# Reading a nanobody interface on cofilin

Our target is the actin-binding protein cofilin: MSRSGVAVADESMKAFNDLKLGKKYKFVLYGLNDSKTEIIVKETSDAQDYDAFLEKLPEDDCLYAVYDFEYEIGGNEGKRSKIIFYTWSPDTAPVRAKMVYASSKDALRRALNGVSTDIQGTDFSEVAYESVLDRVSKGAGSH

Our starting binder is this nanobody: EVQLVESGGGVVQPGGSLRLSCVASRITVSDYIMAWYRQTPGNQRDWLATIKRSGSTFYADSVKGRFTVSRDNAKNTVYLQMNSLRPEDTALYYCRDNRSRYWGQGTLVTVSS

In silico complex, binder last:
Amino acid sequence: MSRSGVAVADESMKAFNDLKLGKKYKFVLYGLNDSKTEIIVKETSDAQDYDAFLEKLPEDDCLYAVYDFEYEIGGNEGKRSKIIFYTWSPDTAPVRAKMVYASSKDALRRALNGVSTDIQGTDFSEVAYESVLDRVSKGAGSH
Amino acid sequence: EVQLVESGGGVVQPGGSLRLSCVASRITVSDYIMAWYRQTPGNQRDWLATIKRSGSTFYADSVKGRFTVSRDNAKNTVYLQMNSLRPEDTALYYCRDNRSRYWGQGTLVTVSS
């Protein structure tokens, strides 16, 4: 995608590093500021419940997110984690918001080192826990 | 083990209404994001509607304005009210919590004259 001229706020990078390196947050929500010139942190959370994250996804607006997704392989000792980047762009969001968020994605995504999985979400079935688990566990040799 | 049992399906004429029920055991439905899906033969399951833990609802464009998802916490039940039914709504209907990877039996809705 093309460039939108949108900058990534220093605070947005700090929140990502706090999640990735500091393990301070389970997820970070990002959005554009009012003038659409900067990608800023909208919310951070250490809530461990994936449904708490999904509860934050609006039906009528767009956002970006990162989630530190932990899962187990084959029982009680195969814990793994993957950092997932989400582009949330539901069909019911305003067309202008969908366009601006689509064109601004690369500015944020390029700045986020260590993301293992990108997910485009337009409805909850695409971001449902089992869908995401399937995506991340197949890369780990789930056979 | 979570069990979700769909019911309320049947045969109805075009333009008619049905209310589907999804009764849960071993979970409290208000603690989960719950959703309705449907499937026609030979096709993948289509998402229709979601009710968040907060009670906020979210719909696929194909059913918005005609279908309403709701829940009754005292009965631990999620509903799908279907109005203005069309022949293309004929399908097997399922409910799910957001965490489940298993599908129940579903409840069959047939819209025909």
């Amino acid at each position: 995608m093309s460039r939108s001229g949108v900058a990534v706020a220093d605070e947005s990078m700090k929140a990502f590093n706090d999640l990735k390196l500091g393990k301070k947050y389970k997820f970070v929500l990002y959005g554009l500021n009012d003038s659409k010139t900067e990608i800023i942190v909208k919310e951070t959370s250490d809530a461990q419940d994936y449904d708490a994250f999904l509860e934050k996804l609006p039906e009528d607006d767009c956002l970006y997110a990162v989630y530190d997704f932990e899962y187990e392989i084959g029982g009680n000792e195969g814990k793994r984690s993957k950092i997932i980047f989400y582009t949330w762009s539901p069909d019911t969001a305003p067309v202008r918001a969908k366009m601006v968020y689509a064109s601004s994605k690369d500015a944020l995504r390029r700045a986020l080192n260590g993301v293992s999985t990108d997910i485009q979400g337009t409805d909850f079935s695409e971001v449902a826990y089992e869908s995401v688990l399937d995506r991340v566990s197949k890369g780990a040799g789930s056979h | 083990e979570v069990q979700l049992v769909e019911s309320g399906g049947g045969v109805v004429q075009p333009g008619g209404s049905l209310r589907l029920s999804c009764v849960a055991s071993r979970i409290t439905v208000s603690d989960y994001i719950m959703a309705w899906y449907r499937q026609t033969p030979g096709n993948q399951r289509d998402w229709l509607a979601t009710i968040k833990r907060s009670g906020s609802t979210f719909y696929a464009d194909s059913v918005k304005g005609r279908f309403t998802v709701s829940r009754d916490n005292a009965k631990n039940t999620v509903y799908l009210q279907m109005n203005s039914l069309r022949p293309e709504d004929t399908a097997l209907y399922y409910c799910r919590d957001n965490r489940s990877r298993y599908w129940g039996q579903g409840t069959l809705v047939t819209v025909s004259s």

The site is largely helical and strongly acidic. Cofilin's D49, D51, E55, E59 and E130 surround a hydrophobic patch that includes L54, W88, F124 and Y129. The nanobody meets it with its CDR loops and some framework.

The structures and binding outcomes we will see are all computed, and none is measured. Numbering runs sequentially along each chain, rather than by an antibody scheme. Each round makes substitutions in the nanobody and compares the result with the template, the best design so far.

## Round 1: F58→H and R99→F

We begin with F58 in CDR2, which rests against cofilin's E59, W88 and F124, and R99 in CDR3, which forms a salt bridge with its D49. Predicted affinity falls sharply, and the variant has no reliable placement. Losing either the hydrophobic contact or the charge pair could explain that.

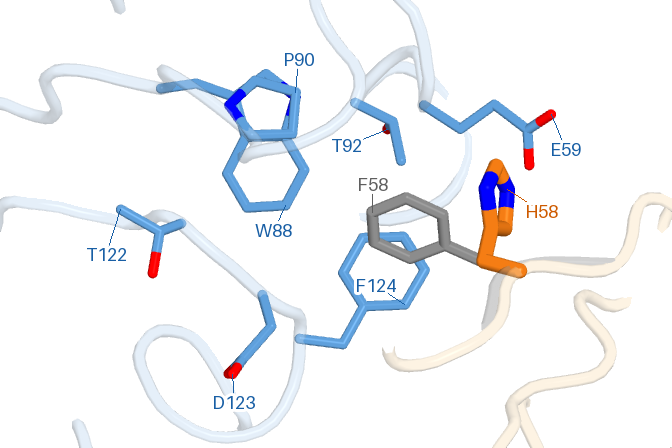
F58→H overlaid on the template's pose near E59, W88 and F124, with the old side chain gray, the new one orange and cofilin's residues blue. Each close-up shows one of several predicted models, with close polar atoms joined by dashes; the description keeps to bonds found in a majority of the models.

## Round 2: R53→E and N98→Q

R53 in CDR2 pairs with cofilin's D49 and E55, while N98 in CDR3 hydrogen-bonds to its D51. Changing both brings a large fall in predicted affinity and an uncertain pose. Glutamate is probably repelled by these acids, though the longer glutamine may also fit poorly.

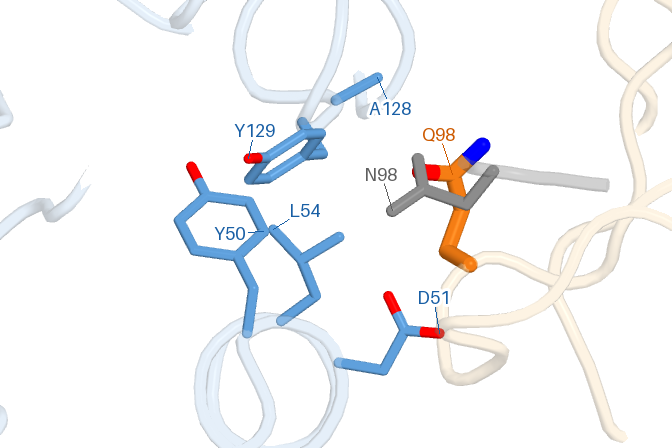
N98→Q near cofilin's D51 and Y129.

## Round 3: K52→L

K52 in CDR2 lies against cofilin's E55 and hydrogen-bonds to the backbone of E55 and L57. With leucine here, predicted affinity rises. The new side chain still touches E55 and also reaches F124, so hydrophobic contact seems to outweigh the lost hydrogen bonds. L52 joins the template.

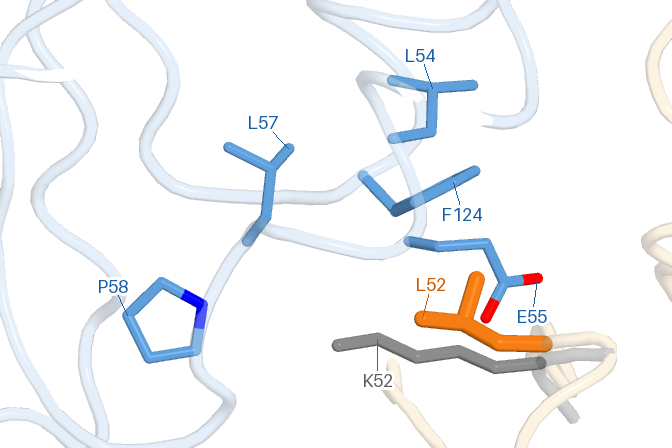
K52→L among cofilin's E55, L57 and F124.

## Round 4: T57→D and S100→R

T57 in CDR2 only grazes cofilin's E59, as S100 in CDR3 does its E130. Predicted affinity falls steeply, with no dependable pose. Aspartate may repel E59, or arginine may crowd the loop.

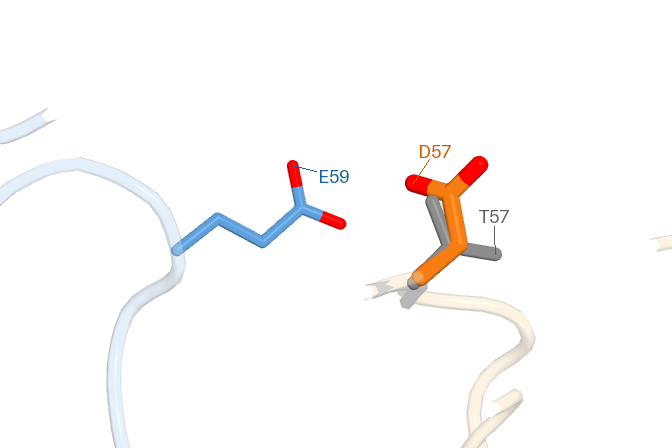
T57→D overlaid on the template's pose beside cofilin's E59.

## Round 5: L52→E

Now we return to L52, which touches cofilin's E55 and F124. Glutamate makes predicted affinity fall a long way and leaves the placement unresolved. A negative charge likely suits neither the neighboring acid nor the aromatic ring.

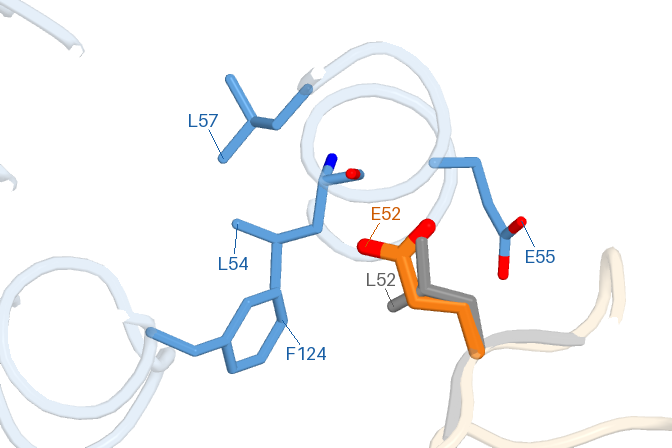
L52→E overlaid on the template's pose near cofilin's E55 and F124.

## Round 6: I33→T and R99→D

I33 in CDR1 nestles against cofilin's D51, L54 and F124, and R99 bridges to D49 while leaning on Y129. The result is a heavy fall in predicted affinity, without a credible pose. Threonine offers less hydrophobic surface and aspartate reverses a charge, so either may be responsible.

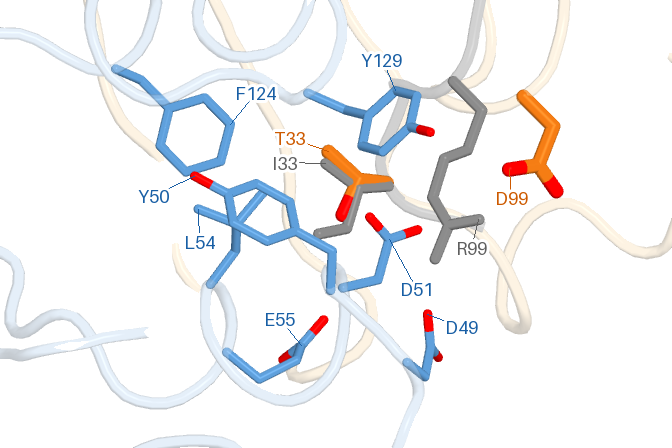
I33→T and R99→D overlaid on the template's pose near cofilin's D49, D51, L54 and F124.

## Round 7: R99→W

Here R99 changes alone, giving up the side chain that meets cofilin's D49 and Y129. Predicted affinity falls far, and the model cannot settle on a pose. Tryptophan is presumably too bulky, or too poor a partner for the nearby acids.

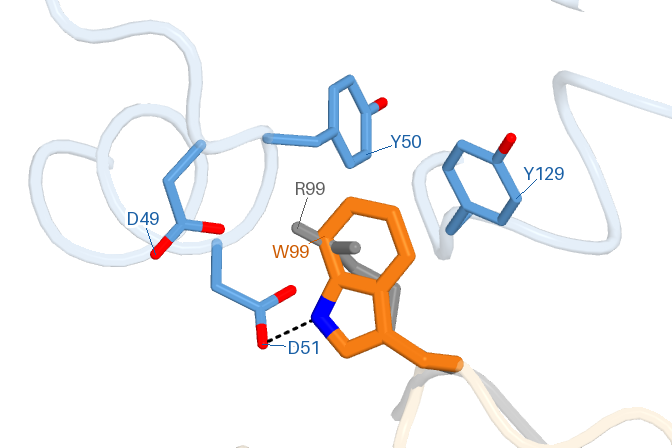
R99→W near cofilin's D49, D51 and Y129.

## Round 8: N98→V and S100→R

N98 hydrogen-bonds to cofilin's D51, and S100 brushes its E130. This pair produces a large fall in predicted affinity and a doubtful placement. Valine cannot make that hydrogen bond, but R100 also appeared in round 4, so both remain suspects.

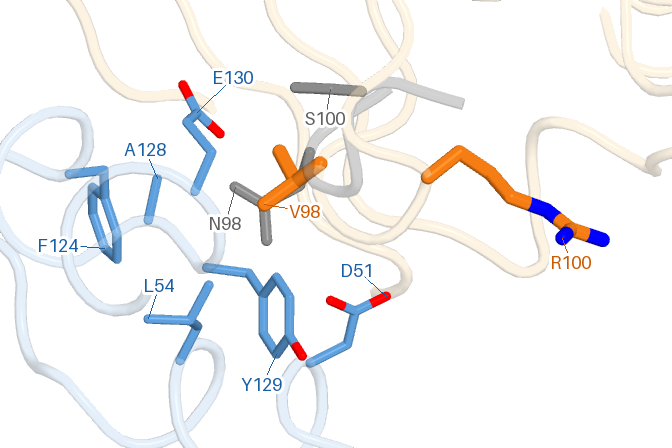
N98→V and S100→R near cofilin's D51, Y129 and E130.

## Round 9: I33→M and T57→I

Next are I33, against cofilin's D51, L54 and F124, and T57, at the edge of its E59. Predicted affinity falls sharply, and no clear pose emerges. Isoleucine's branched shape may matter at 33, but the contacts offer no firm explanation.

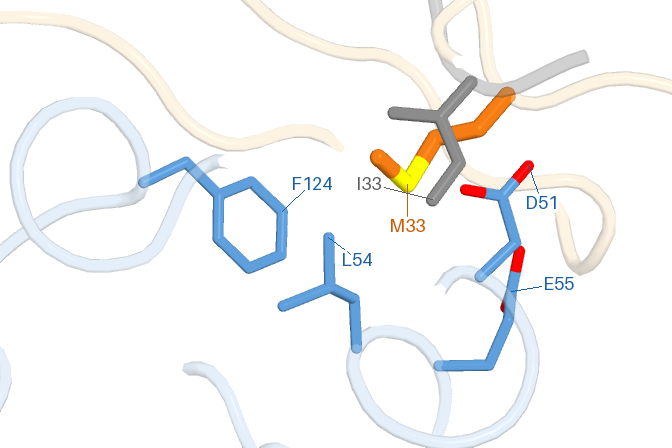
I33→M among cofilin's D51, L54 and F124.

## Round 10: F58→M and R99→H

F58 contacts cofilin's P58, E59, W88 and F124, while R99 meets D49 and Y129. Predicted affinity rises by a large margin.

M58 keeps E59 and F124. H99 gives up the salt bridge, hydrogen-bonds to D51 and stays against Y129. The binder's N98 also gains contact with Y129, including a hydrogen bond to its backbone. A flexible methionine and a compact, polar histidine may let the loops seat better, though we cannot divide the credit. Both enter the template.

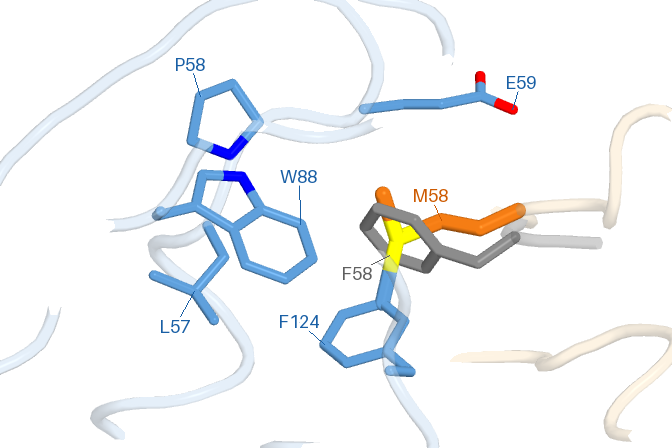
F58→M near cofilin's E59, W88 and F124.

## Round 11: H99→L

H99 now sits against cofilin's Y129 and hydrogen-bonds to its D51. Leucine brings a steep fall in predicted affinity, with no trustworthy pose. Its size is similar, which suggests that this position needs polarity as well as fit.

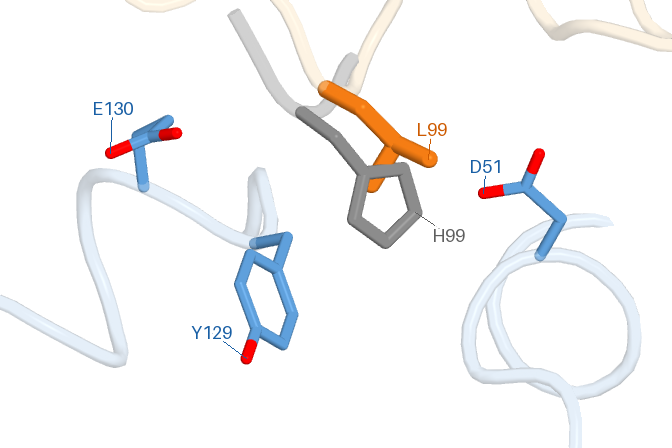
H99→L near cofilin's D51 and Y129.

## Round 12: T57→K and N98→L

T57 skims cofilin's E59, and N98 hydrogen-bonds to D51 and the Y129 backbone. Predicted affinity falls substantially.

This time we have a pose to inspect. K57 forms no salt bridge and still only skims E59. L98 touches F124 and bonds to Y129 backbone to backbone, but loses D51. The binder's I33 gains contact with E55, while S54 loses its hydrogen bonds there. The added hydrophobic contact apparently cannot repay the polar losses.

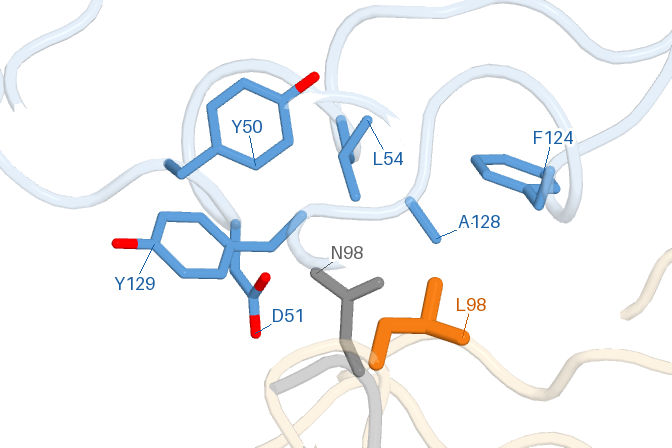
N98→L among cofilin's D51, F124 and Y129.

## Round 13: R53→P

Besides its salt bridges to cofilin's D49 and E55, R53 hydrogen-bonds to E55 through its backbone. With proline, predicted affinity falls heavily and the pose becomes uncertain. Proline has neither a charge nor a backbone NH, and may distort the loop too.

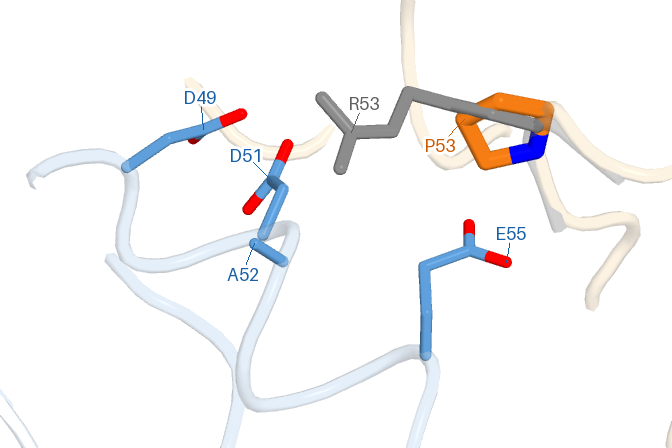
R53→P overlaid on the template's pose near cofilin's D49, D51 and E55.

## Round 14: S54→D and R96→V

S54 in CDR2 hydrogen-bonds to cofilin's E55 through side chain and backbone, while R96 in CDR3 lightly touches its E130. We see a large fall in predicted affinity and no reliable placement. Both substitutions make the binder more negative, which probably works against it on this acidic surface.

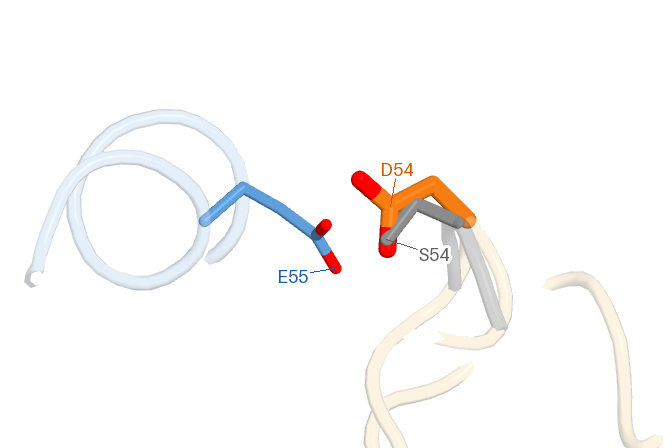
S54→D overlaid on the template's pose beside cofilin's E55.

## Round 15: R53→K and H99→Y

R53 pairs with cofilin's D49 and E55, and H99 engages D51 and Y129. Predicted affinity falls far, leaving no convincing pose. Lysine preserves the charge, so the larger tyrosine is the likelier cause, though this round cannot separate them.

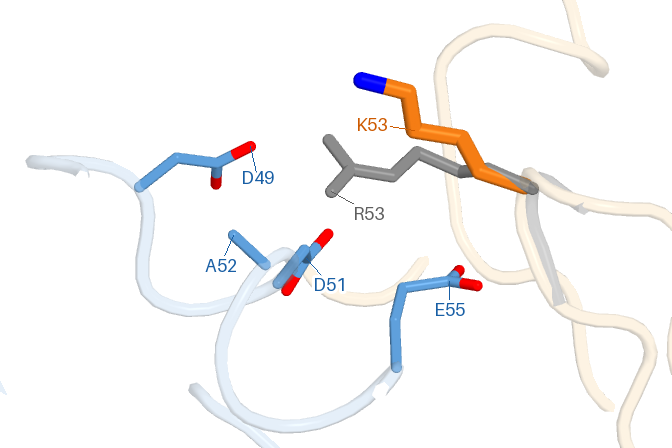
R53→K overlaid on the template's pose near cofilin's D49, D51 and E55.

## Round 16: R53→L and S54→L

These neighbors both hold cofilin's E55, and R53 also reaches D49. Leucine at both gives a sharp fall in predicted affinity and an unsettled placement. The likely cost is that nonpolar side chains leave those acids without partners.

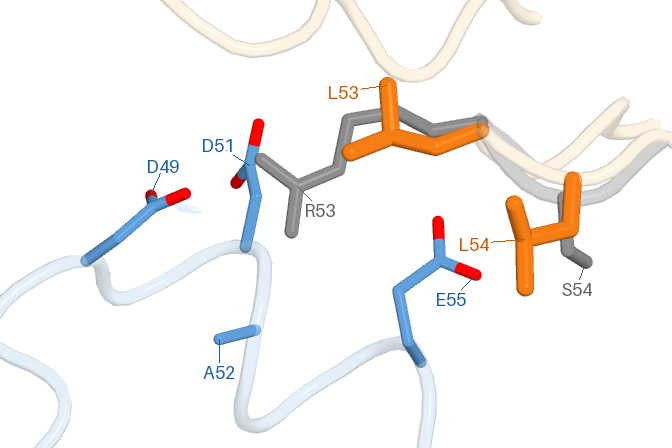
R53→L and S54→L overlaid on the template's pose near cofilin's D49 and E55.

## Round 17: R53→K and Y59→R

R53 bridges to cofilin's D49 and E55, while Y59 in CDR2 hydrogen-bonds to its E59 through the backbone. Predicted affinity rises.

K53 pairs with D49 and D51 and keeps its backbone bond to E55. R59 retains the bond to E59 without adding a salt bridge. The binder's D61 gains contact with T92, and H99 lies less closely against D51. The extra positive charge may help, but neither substitution is isolated. Both join the template, and lysine's acceptance here points further toward Y99 in round 15.

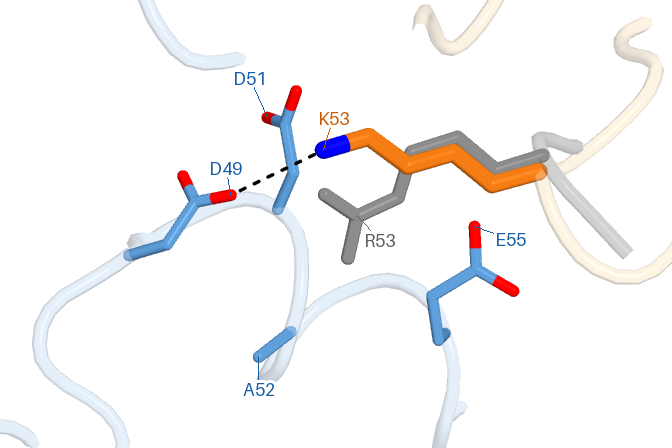
R53→K among cofilin's D49, D51 and E55.

## Round 18: N98→R and S100→H

N98 links cofilin's D51 with the Y129 backbone, and S100 sits at the fringe of E130. Predicted affinity falls steeply, and the pose is in doubt. Larger side chains may crowd CDR3, even when one brings a complementary charge.

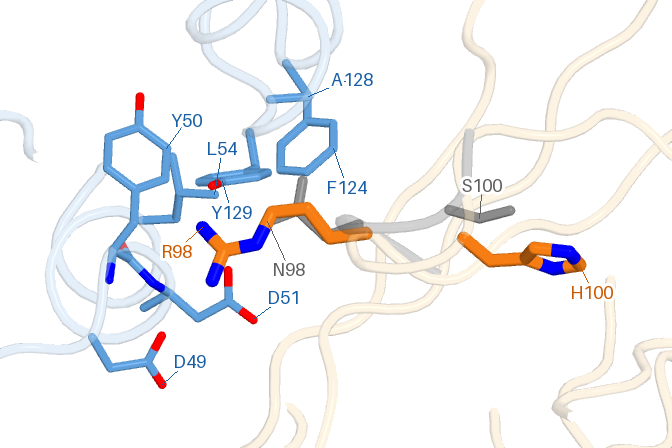
N98→R and S100→H overlaid on the template's pose near cofilin's D51 and Y129.

## The resulting design

The best design is the template from round 17: EVQLVESGGGVVQPGGSLRLSCVASRITVSDYIMAWYRQTPGNQRDWLATILKSGSTMRADSVKGRFTVSRDNAKNTVYLQMNSLRPEDTALYYCRDNHSRYWGQGTLVTVSS

It carries K52→L, R53→K, F58→M, Y59→R and R99→H. Its predicted affinity is far above the start's, and its interface is modelled with confidence.

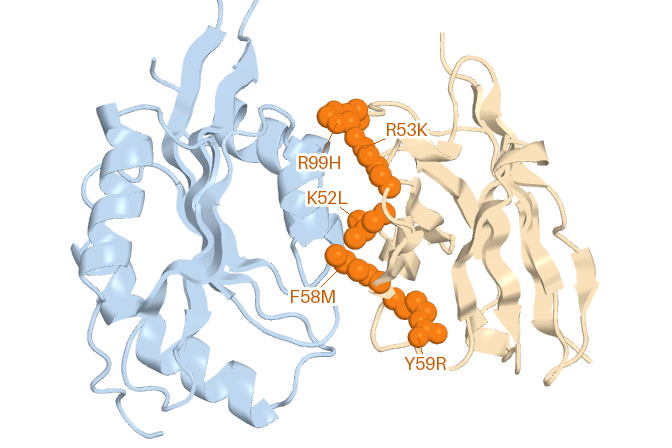
The whole final complex, with cofilin pale blue, the nanobody pale orange and the changed side chains as orange spheres.

## What cofilin wants from a binder

The predictions favor nonpolar contact around cofilin's L54 and F124, supplied by the binder's I33, W47, T50 and M58. Nearby, position 52 prefers leucine to lysine, and lysine to glutamate.

For cofilin's D49, D51 and E55, they favor a positive side chain at 53, with serine retained at 54. Against D51 and Y129, compact hydrogen-bonding residues do best: asparagine at 98 and histidine at 99. At the rim, the binder's R59 backbone meets E59, K64 pairs with D60, and R101 pairs with E130.

The predictions argue against new acids facing this surface, proline at 53, and leucine or large aromatics at 99. Added positive charge is no guarantee, as the variants at 57, 98 and 100 suggest. Those positions, like 33 and 54, change only in paired substitutions, so their individual preferences remain tentative.